# Designing an antibody Fv against a Chloroflexota monooxygenase

The starting design is an antibody Fv with no reliably modelled position on its target, an antibiotic biosynthesis monooxygenase from Chloroflexota. All structures and binding effects described here are computed, not measured.

Target sequence: MVIAVGSRTVSPGRETEWEALWVQMVELARAQPGFRSARLLRSKEHNGKYTVLSEWESERAWDRYYALPAMQELTRRSFALFTAAPVQEWHVVVSDVRADS

Starting design: VH: EVQLQESGPSLVKPSQTLSLTCSVTGDDIEYNFWSWIRKFPGNKLEYMGYILGESTTVYHPSLKSRISITRDTSKNQHYLQLSSVTTEDTATYYCANWLLQYWGEGTLVTVSA VL: DIVLTQSPATLSVTPGDSVSLSCRASQSVSDNLHWYQQKSHESPRLLIKYTDELESGIPSRFSGSGSGTDFTLSINSVETEDFGMYFCQQRDLFPRTFGGGTKLEIK

A model of the two together, with the target as the first chain:
């Protein structure tokens, strides 16, 4: 189980376009073996800054998703929306505590 | 198809800075991870570090004080600088993509007085 | 750093033989272990990614197996173009590290 954590800085006025593009990326991810979950976070403190979280069974599963021709195209389209190079790191879960139901 | 080619001087004197260029075709260097690797005499490979975008660099801890990886997106090139070289830095230097699927041809750099 | 120990250092075989090359990690690398071939005067070539996934364009006589700390590259019926160096590489923990290599040579 691994989590991809990414930072994206979106051009002013292009936020809705980015959010729509991310929905398309997630629709591809939902069909992939090993996909578990994804979240798009918008910073309340820094305009245009987003965090992408996705949970995968393995880095291999994510690499297969990223290599899809459709995903490569969505990735290229998304770069036109950013003002800074995207950052991404892989994380393993060290502690996972849930609220009592 | 992604293609990579290293260039730079083949001979560097001790205490100088080794400087190499990686030229990339078939991909835009701004939006991907790009790596430098070296192979010592005796077939020992060392992953030196990578660059993503303009400001995100990660370096091997043993090289961190001497290494700099930079880029020029207008030329679609990445650069390696390794300062204060010694004869122990004699190696064949490769550039590659993040997953090490596409490698340059490699360039031998000899550090000698 | 994660140390990858490859064995044997040299393996002498006749074309047509089947062989197995070993890579052992000093700690678990999950399935994040990759295999490369390097022939004389060539750049390394990716053979197997993530333990067992054959890279596009690599002959099916190559296969990988293992998990955690113990990994194997197998070549079924070695061909003359297979002679050269073989390296394992881990990507699970930075810095990424390579094994010392196994030389596959003609007997």

Binder residues are marked HC (heavy chain) or LC (light chain) and numbered sequentially along each chain; unmarked residues belong to the target. Each variant is made from, and compared with, the best design so far, called the reference.

## 1. LC Tyr50Asn

This change in CDR-L2 is predicted to be damaging. A small amide replaces an aromatic ring, but neither design has a dependable pose, so no contact explains the result. The starting design remains the reference.

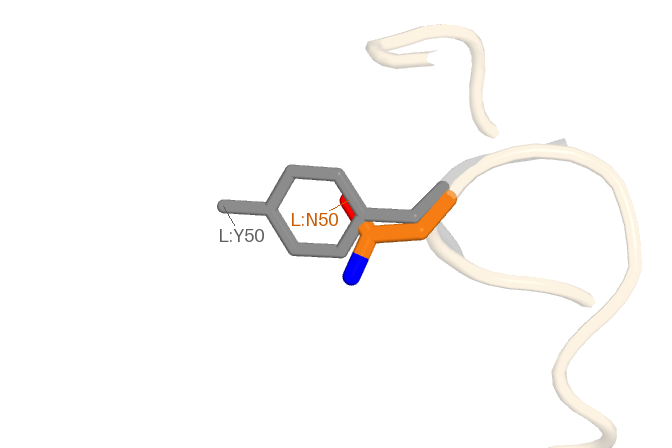
LC Tyr50Asn, with the old binder overlaid on the new pose, the old side chain gray and the new one orange; target residues, blue in other close-ups, are too distant to draw. The close-ups each come from a single predicted structure, whose polar contacts are dashed; only those that persist from model to model count as bonds in the text.

## 2. LC Asp52Ser

Predicted affinity decreases, and the change is dropped. It removes a negative charge from CDR-L2, but with the Fv's placement still uncertain, no partner for that charge can be identified.

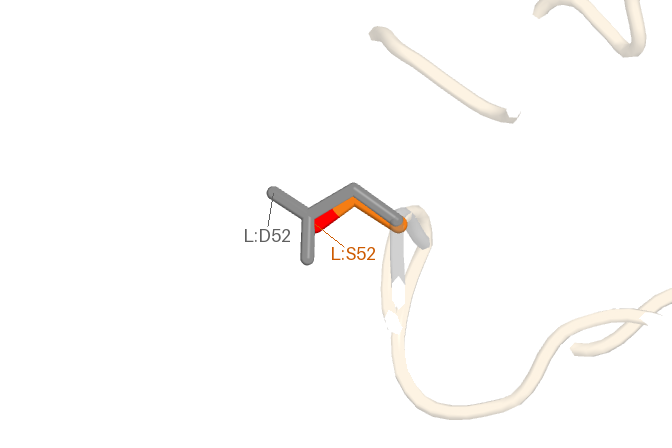
LC Asp52Ser in an overlay of the old binder on the new pose, with no target residue in range.

## 3. LC Glu53Tyr

Trading the neighbouring acid for an aromatic residue also decreases predicted affinity. The pose remains unresolved and offers no explanation. LC Glu53 stays.

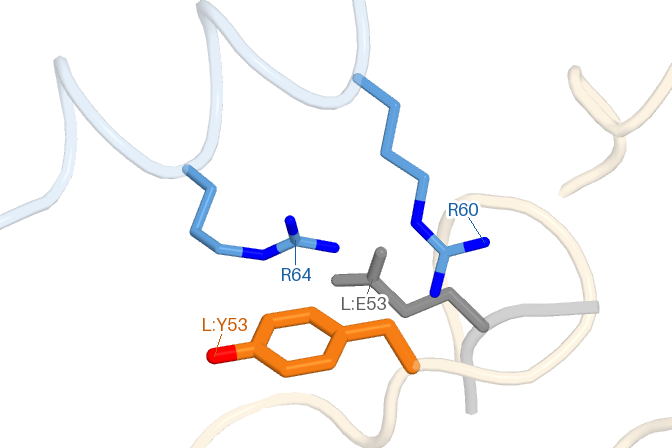
LC Glu53Tyr, shown with target Arg60 and Arg64.

## 4. LC Asp52Asn

This change is predicted to be damaging and is not kept. Asparagine has nearly the shape of aspartate without its charge. Together with the serine variant, this suggests that the charge matters, though there is still no trustworthy pose to confirm it.

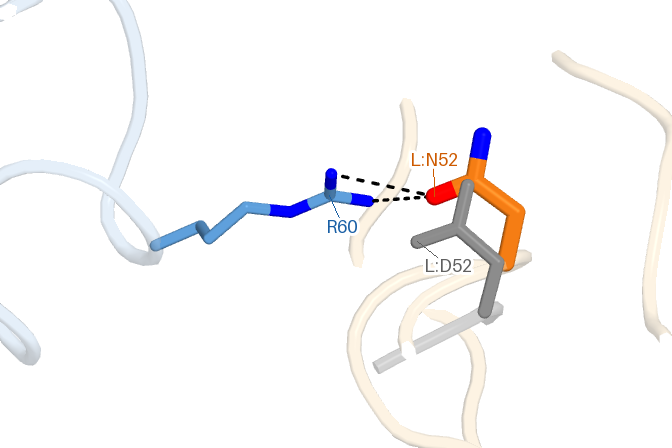
LC Asp52Asn, shown with target Arg60.

## 5. HC Leu52Phe

Predicted affinity increases with this CDR-H2 change. The Fv now takes a defined position, with HC Phe52 resting against Pro86, Val87 and Gln88, where a target loop runs into a strand. The broad, flat ring plausibly gives the Fv an anchor that leucine does not. This variant becomes the reference.

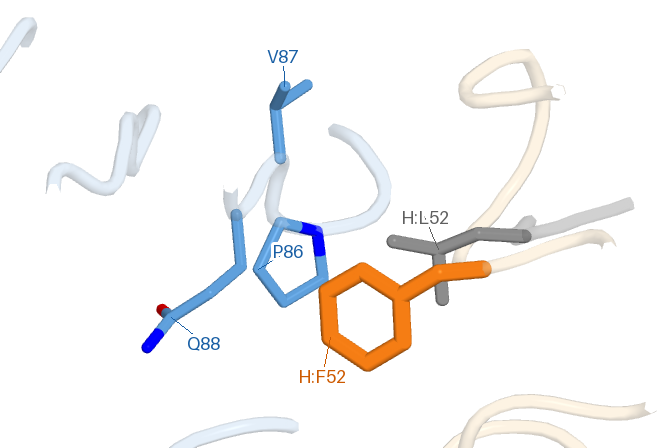
HC Leu52Phe, shown with target Pro86, Val87 and Gln88.

## 6. HC Glu54Ala

The change is predicted to be tolerated, with no clear gain. Both glutamate and alanine only graze Ala85, so this CDR-H2 side chain seems to contribute little. HC Trp98 loses its packing on Trp90 without evident cost. The reference keeps HC Glu54.

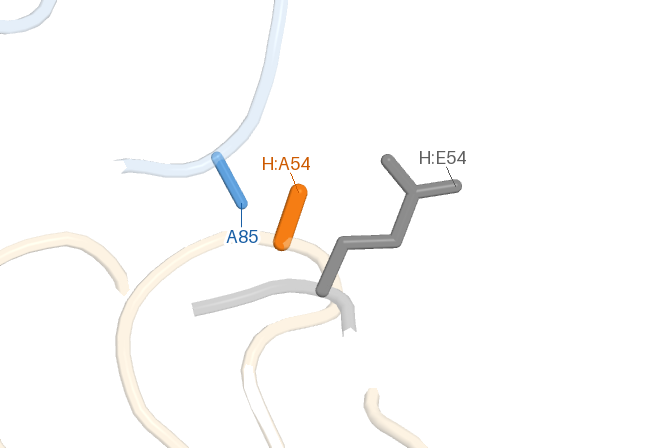
HC Glu54Ala, shown with target Ala85.

## 7. HC Tyr31Ile

Predicted affinity increases sharply. Like tyrosine, isoleucine at this CDR-H1 position hydrogen-bonds through its backbone to Tyr66 and packs against the helical residues Thr75, Arg76 and Phe79. It also reaches Gln72. Next door, HC Asn32 gains a hydrogen bond to Gln72, and HC Phe33 settles against Tyr66 and Trp90.

The compact, branched side chain probably lets the whole loop seat better. HC Phe52 loses contact with Val87, and both the packing of LC Tyr50 and the salt bridge of LC Arg91 with Glu59 disappear, but the gains apparently outweigh these losses. The change is carried forward.

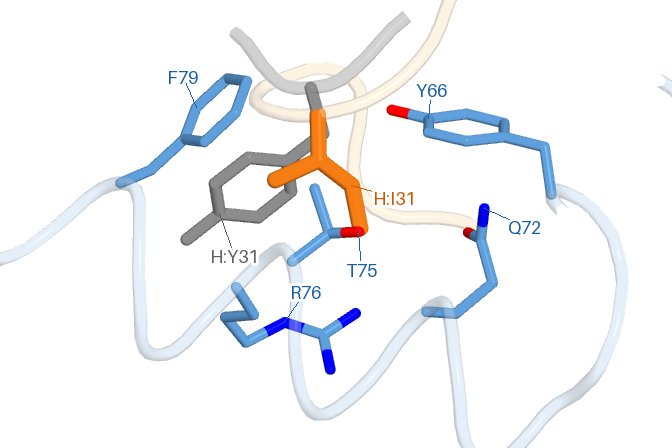
HC Tyr31Ile, shown with target Tyr66, Gln72, Thr75, Arg76 and Phe79.

## 8. LC Tyr50Ala

Removing the ring is predicted to be damaging. LC Tyr50 packs against Arg60 and Asp63 and hydrogen-bonds to both, using its backbone for Arg60. Alanine retains only the packing on Arg60.

Elsewhere, HC Phe33 loses Gln88 and Trp90, and HC Trp98 loses Trp90. New contacts from HC Phe33 to Trp62 and a salt bridge from LC Arg91 to Asp63 do not compensate. Tyrosine's combination of ring and hydroxyl appears to suit this charged helix, and it stays.

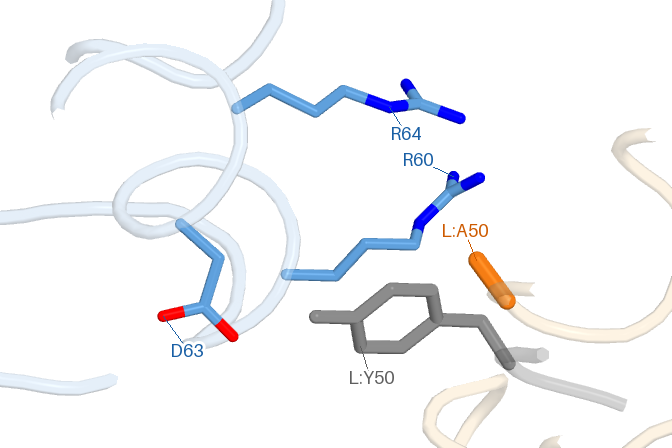
LC Tyr50Ala, shown with target Arg60, Asp63 and Arg64.

## 9. HC Phe52Thr

Predicted affinity decreases steeply. In the reference, HC Phe52 lies against Phe79, Pro86 and Gln88, whereas threonine only brushes Pro86. The Fv shifts: LC Tyr50 regains Glu59, but HC Ile31 and HC Asn32 lose Gln72, and HC Phe33 loses Tyr66. The ring therefore seems to hold CDR-H1 in position as well as making its own contacts. The reference is unchanged.

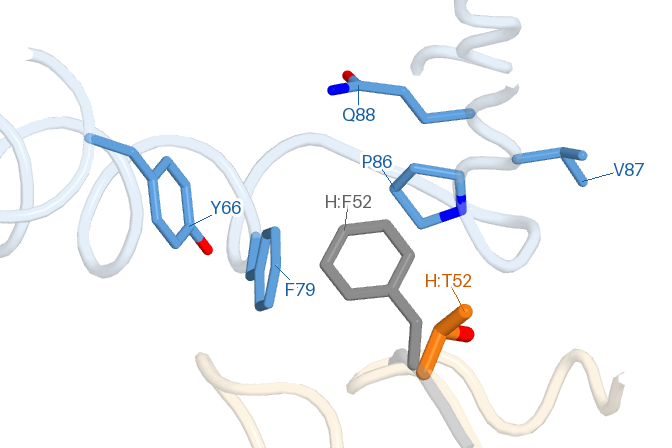
HC Phe52Thr, shown with target Tyr66, Phe79, Pro86, Val87 and Gln88.

## 10. HC Asp28Ala

This CDR-H1 change is predicted to be damaging. Aspartate forms a salt bridge with Arg76, while alanine makes no lasting contact with the target. HC Ile31 also loses Phe79, and HC Phe33 loses Gln88, suggesting that the charge pair steadies the loop. HC Asp28 is retained.

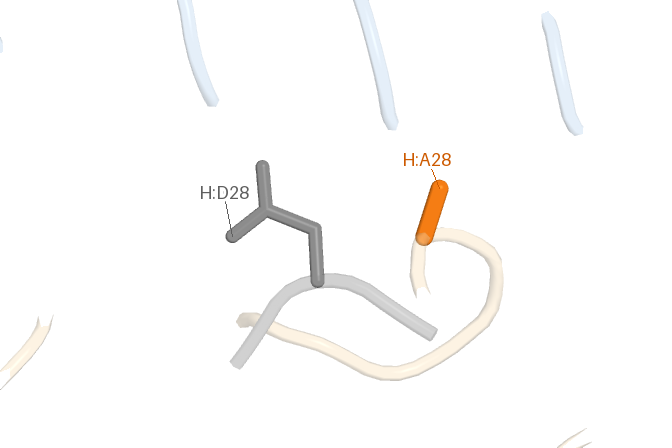
HC Asp28Ala, with the old binder overlaid on the new pose and no target residue near enough to draw.

## 11. HC Ile31Pro

With proline here, predicted affinity decreases. The backbone hydrogen bond to Tyr66 and the packing along the helix give way to a marginal contact with Gln72. HC Asn32 picks up Thr75 and Phe79, but HC Phe33 loses Gln88. Proline's constrained backbone probably distorts the loop, and the change is dropped.

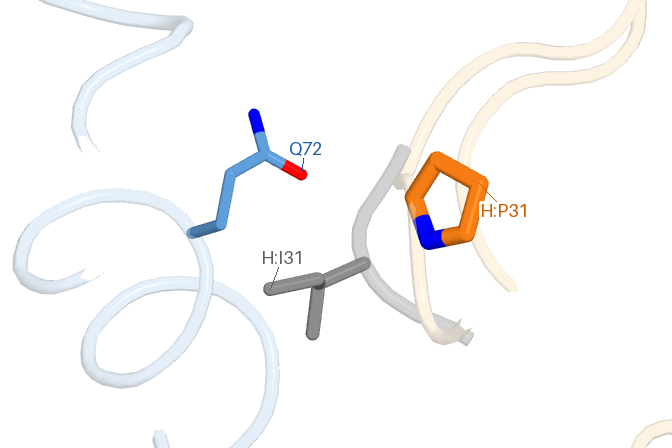
HC Ile31Pro, shown with target Gln72 and the old binder overlaid on the new pose.

## 12. HC Gly53Ser

This CDR-H2 change is predicted to be highly advantageous. Glycine makes only slight contact with Phe79, whereas serine packs against Pro86 and hydrogen-bonds to its backbone. HC Ser55 now meets Ala85, HC Thr56 bonds to the backbone of Gln88, and HC Phe33 reaches Trp62.

A small hydroxyl side chain suits exposed target backbone, and replacing glycine may also stiffen the loop. This variant becomes the reference.

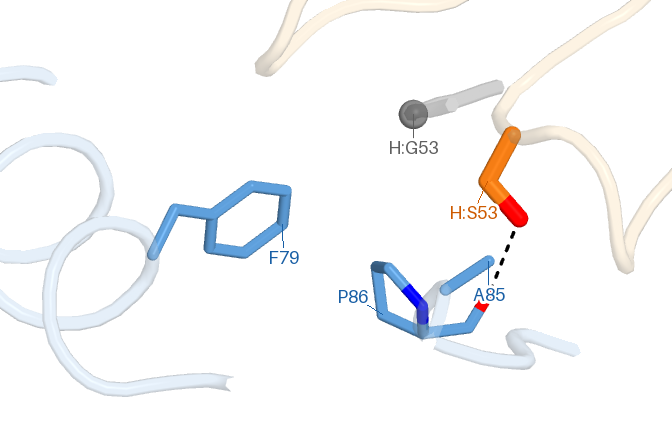
HC Gly53Ser, shown with target Phe79, Ala85 and Pro86.

## 13. HC Glu30Tyr

Predicted affinity is essentially unchanged. Glutamate in this CDR-H1 position hardly reaches Phe79, while tyrosine packs against it and hydrogen-bonds to its backbone. The contacts do not explain why this brings no benefit, a reminder that added contacts need not improve a design. The change is not adopted.

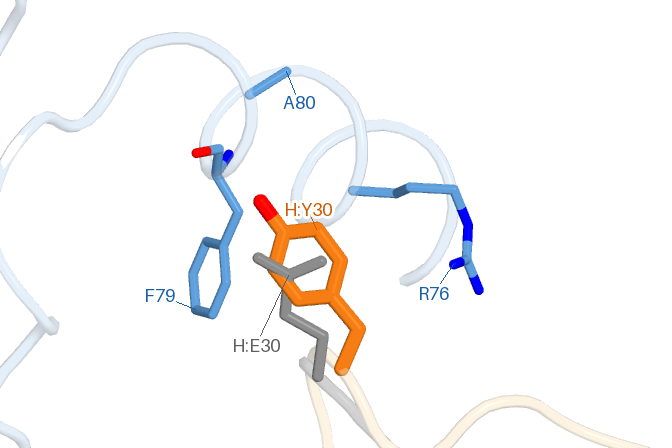
HC Glu30Tyr, shown with target Arg76, Phe79 and Ala80.

## 14. HC Ile31Phe

An aromatic replacement is predicted to be damaging. Phenylalanine keeps the backbone bond to Tyr66 and the packing on Arg76 and Phe79, but loses Gln72 and Thr75. Since tyrosine also trails isoleucine, shape appears to matter here more than size or hydrophobicity alone. HC Ile31 stays.

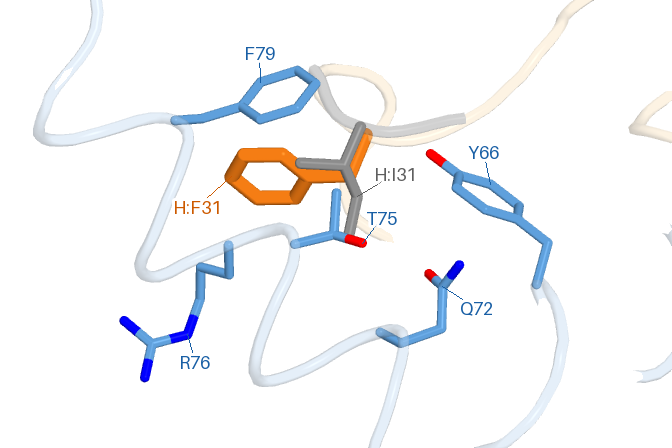
HC Ile31Phe, shown with target Tyr66, Gln72, Thr75, Arg76 and Phe79.

## 15. HC Phe52Leu

Restoring the original leucine decreases predicted affinity. It loses Phe79 and Pro86 and only skims Gln88. HC Ser53 no longer packs on Pro86, and HC Phe33 loses Trp62; a new hydrogen bond from LC Asn32 to Glu59 does not make up the difference. The ring still seems to be needed in the improved interface, so the reference stands.

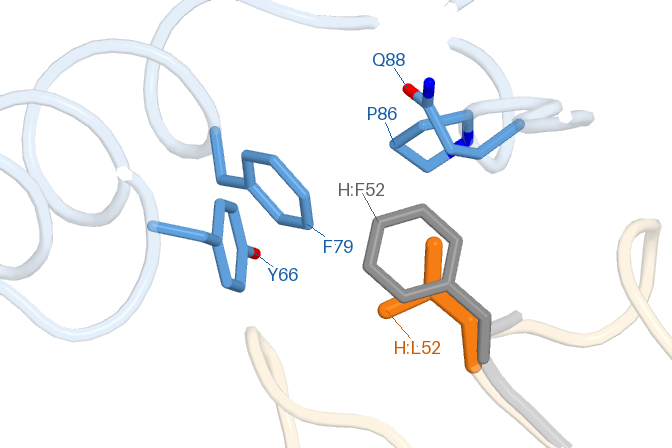
HC Phe52Leu, shown with target Tyr66, Phe79, Pro86 and Gln88.

## The resulting design

The best design carries HC Tyr31Ile, HC Leu52Phe and HC Gly53Ser. Its predicted affinity is far above that of the start, and its interface is modelled with confidence.

Final sequence: VH: EVQLQESGPSLVKPSQTLSLTCSVTGDDIEINFWSWIRKFPGNKLEYMGYIFSESTTVYHPSLKSRISITRDTSKNQHYLQLSSVTTEDTATYYCANWLLQYWGEGTLVTVSA VL: DIVLTQSPATLSVTPGDSVSLSCRASQSVSDNLHWYQQKSHESPRLLIKYTDELESGIPSRFSGSGSGTDFTLSINSVETEDFGMYFCQQRDLFPRTFGGGTKLEIK

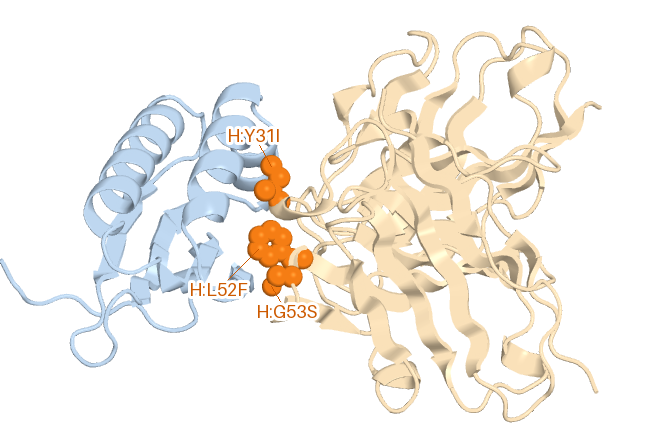
The whole final complex, with the target pale blue, the binder pale orange and the side chains that differ from the start as orange spheres.

## What this target wants from a binder

On the helical surface from Gln72 to Phe79, the predictions favor a branched aliphatic residue at HC 31, with its backbone bonded to Tyr66, and an acid at HC 28 facing Arg76. Along Pro86 to Gln88, they favor an aromatic ring at HC 52 that also reaches Phe79, and a small hydrogen-bonding residue at HC 53.

Around Arg60, Asp63 and Arg64, they favor tyrosine at LC 50 and acids at LC 52 and LC 53. In the final model, both acids pair with Arg60, and LC Glu53 also with Arg64. That fits the early losses at these positions, although those variants lack a dependable pose.

Other modelled contacts are untested by any change. HC Phe33 lies against Trp62, Tyr66, Gln88 and Trp90, while HC Trp98 bonds to Asp63 and packs on Trp90. HC Asn32 bonds to Gln72, HC Thr56 bonds to the target's backbone, and LC Asp31 pairs with Arg60.

The predictions disfavor aromatics or proline at HC 31, smaller side chains at HC 52 or LC 50, and removal of the acids at HC 28, LC 52 or LC 53. HC 30 and HC 54 each accept the one replacement tried, with no predicted gain.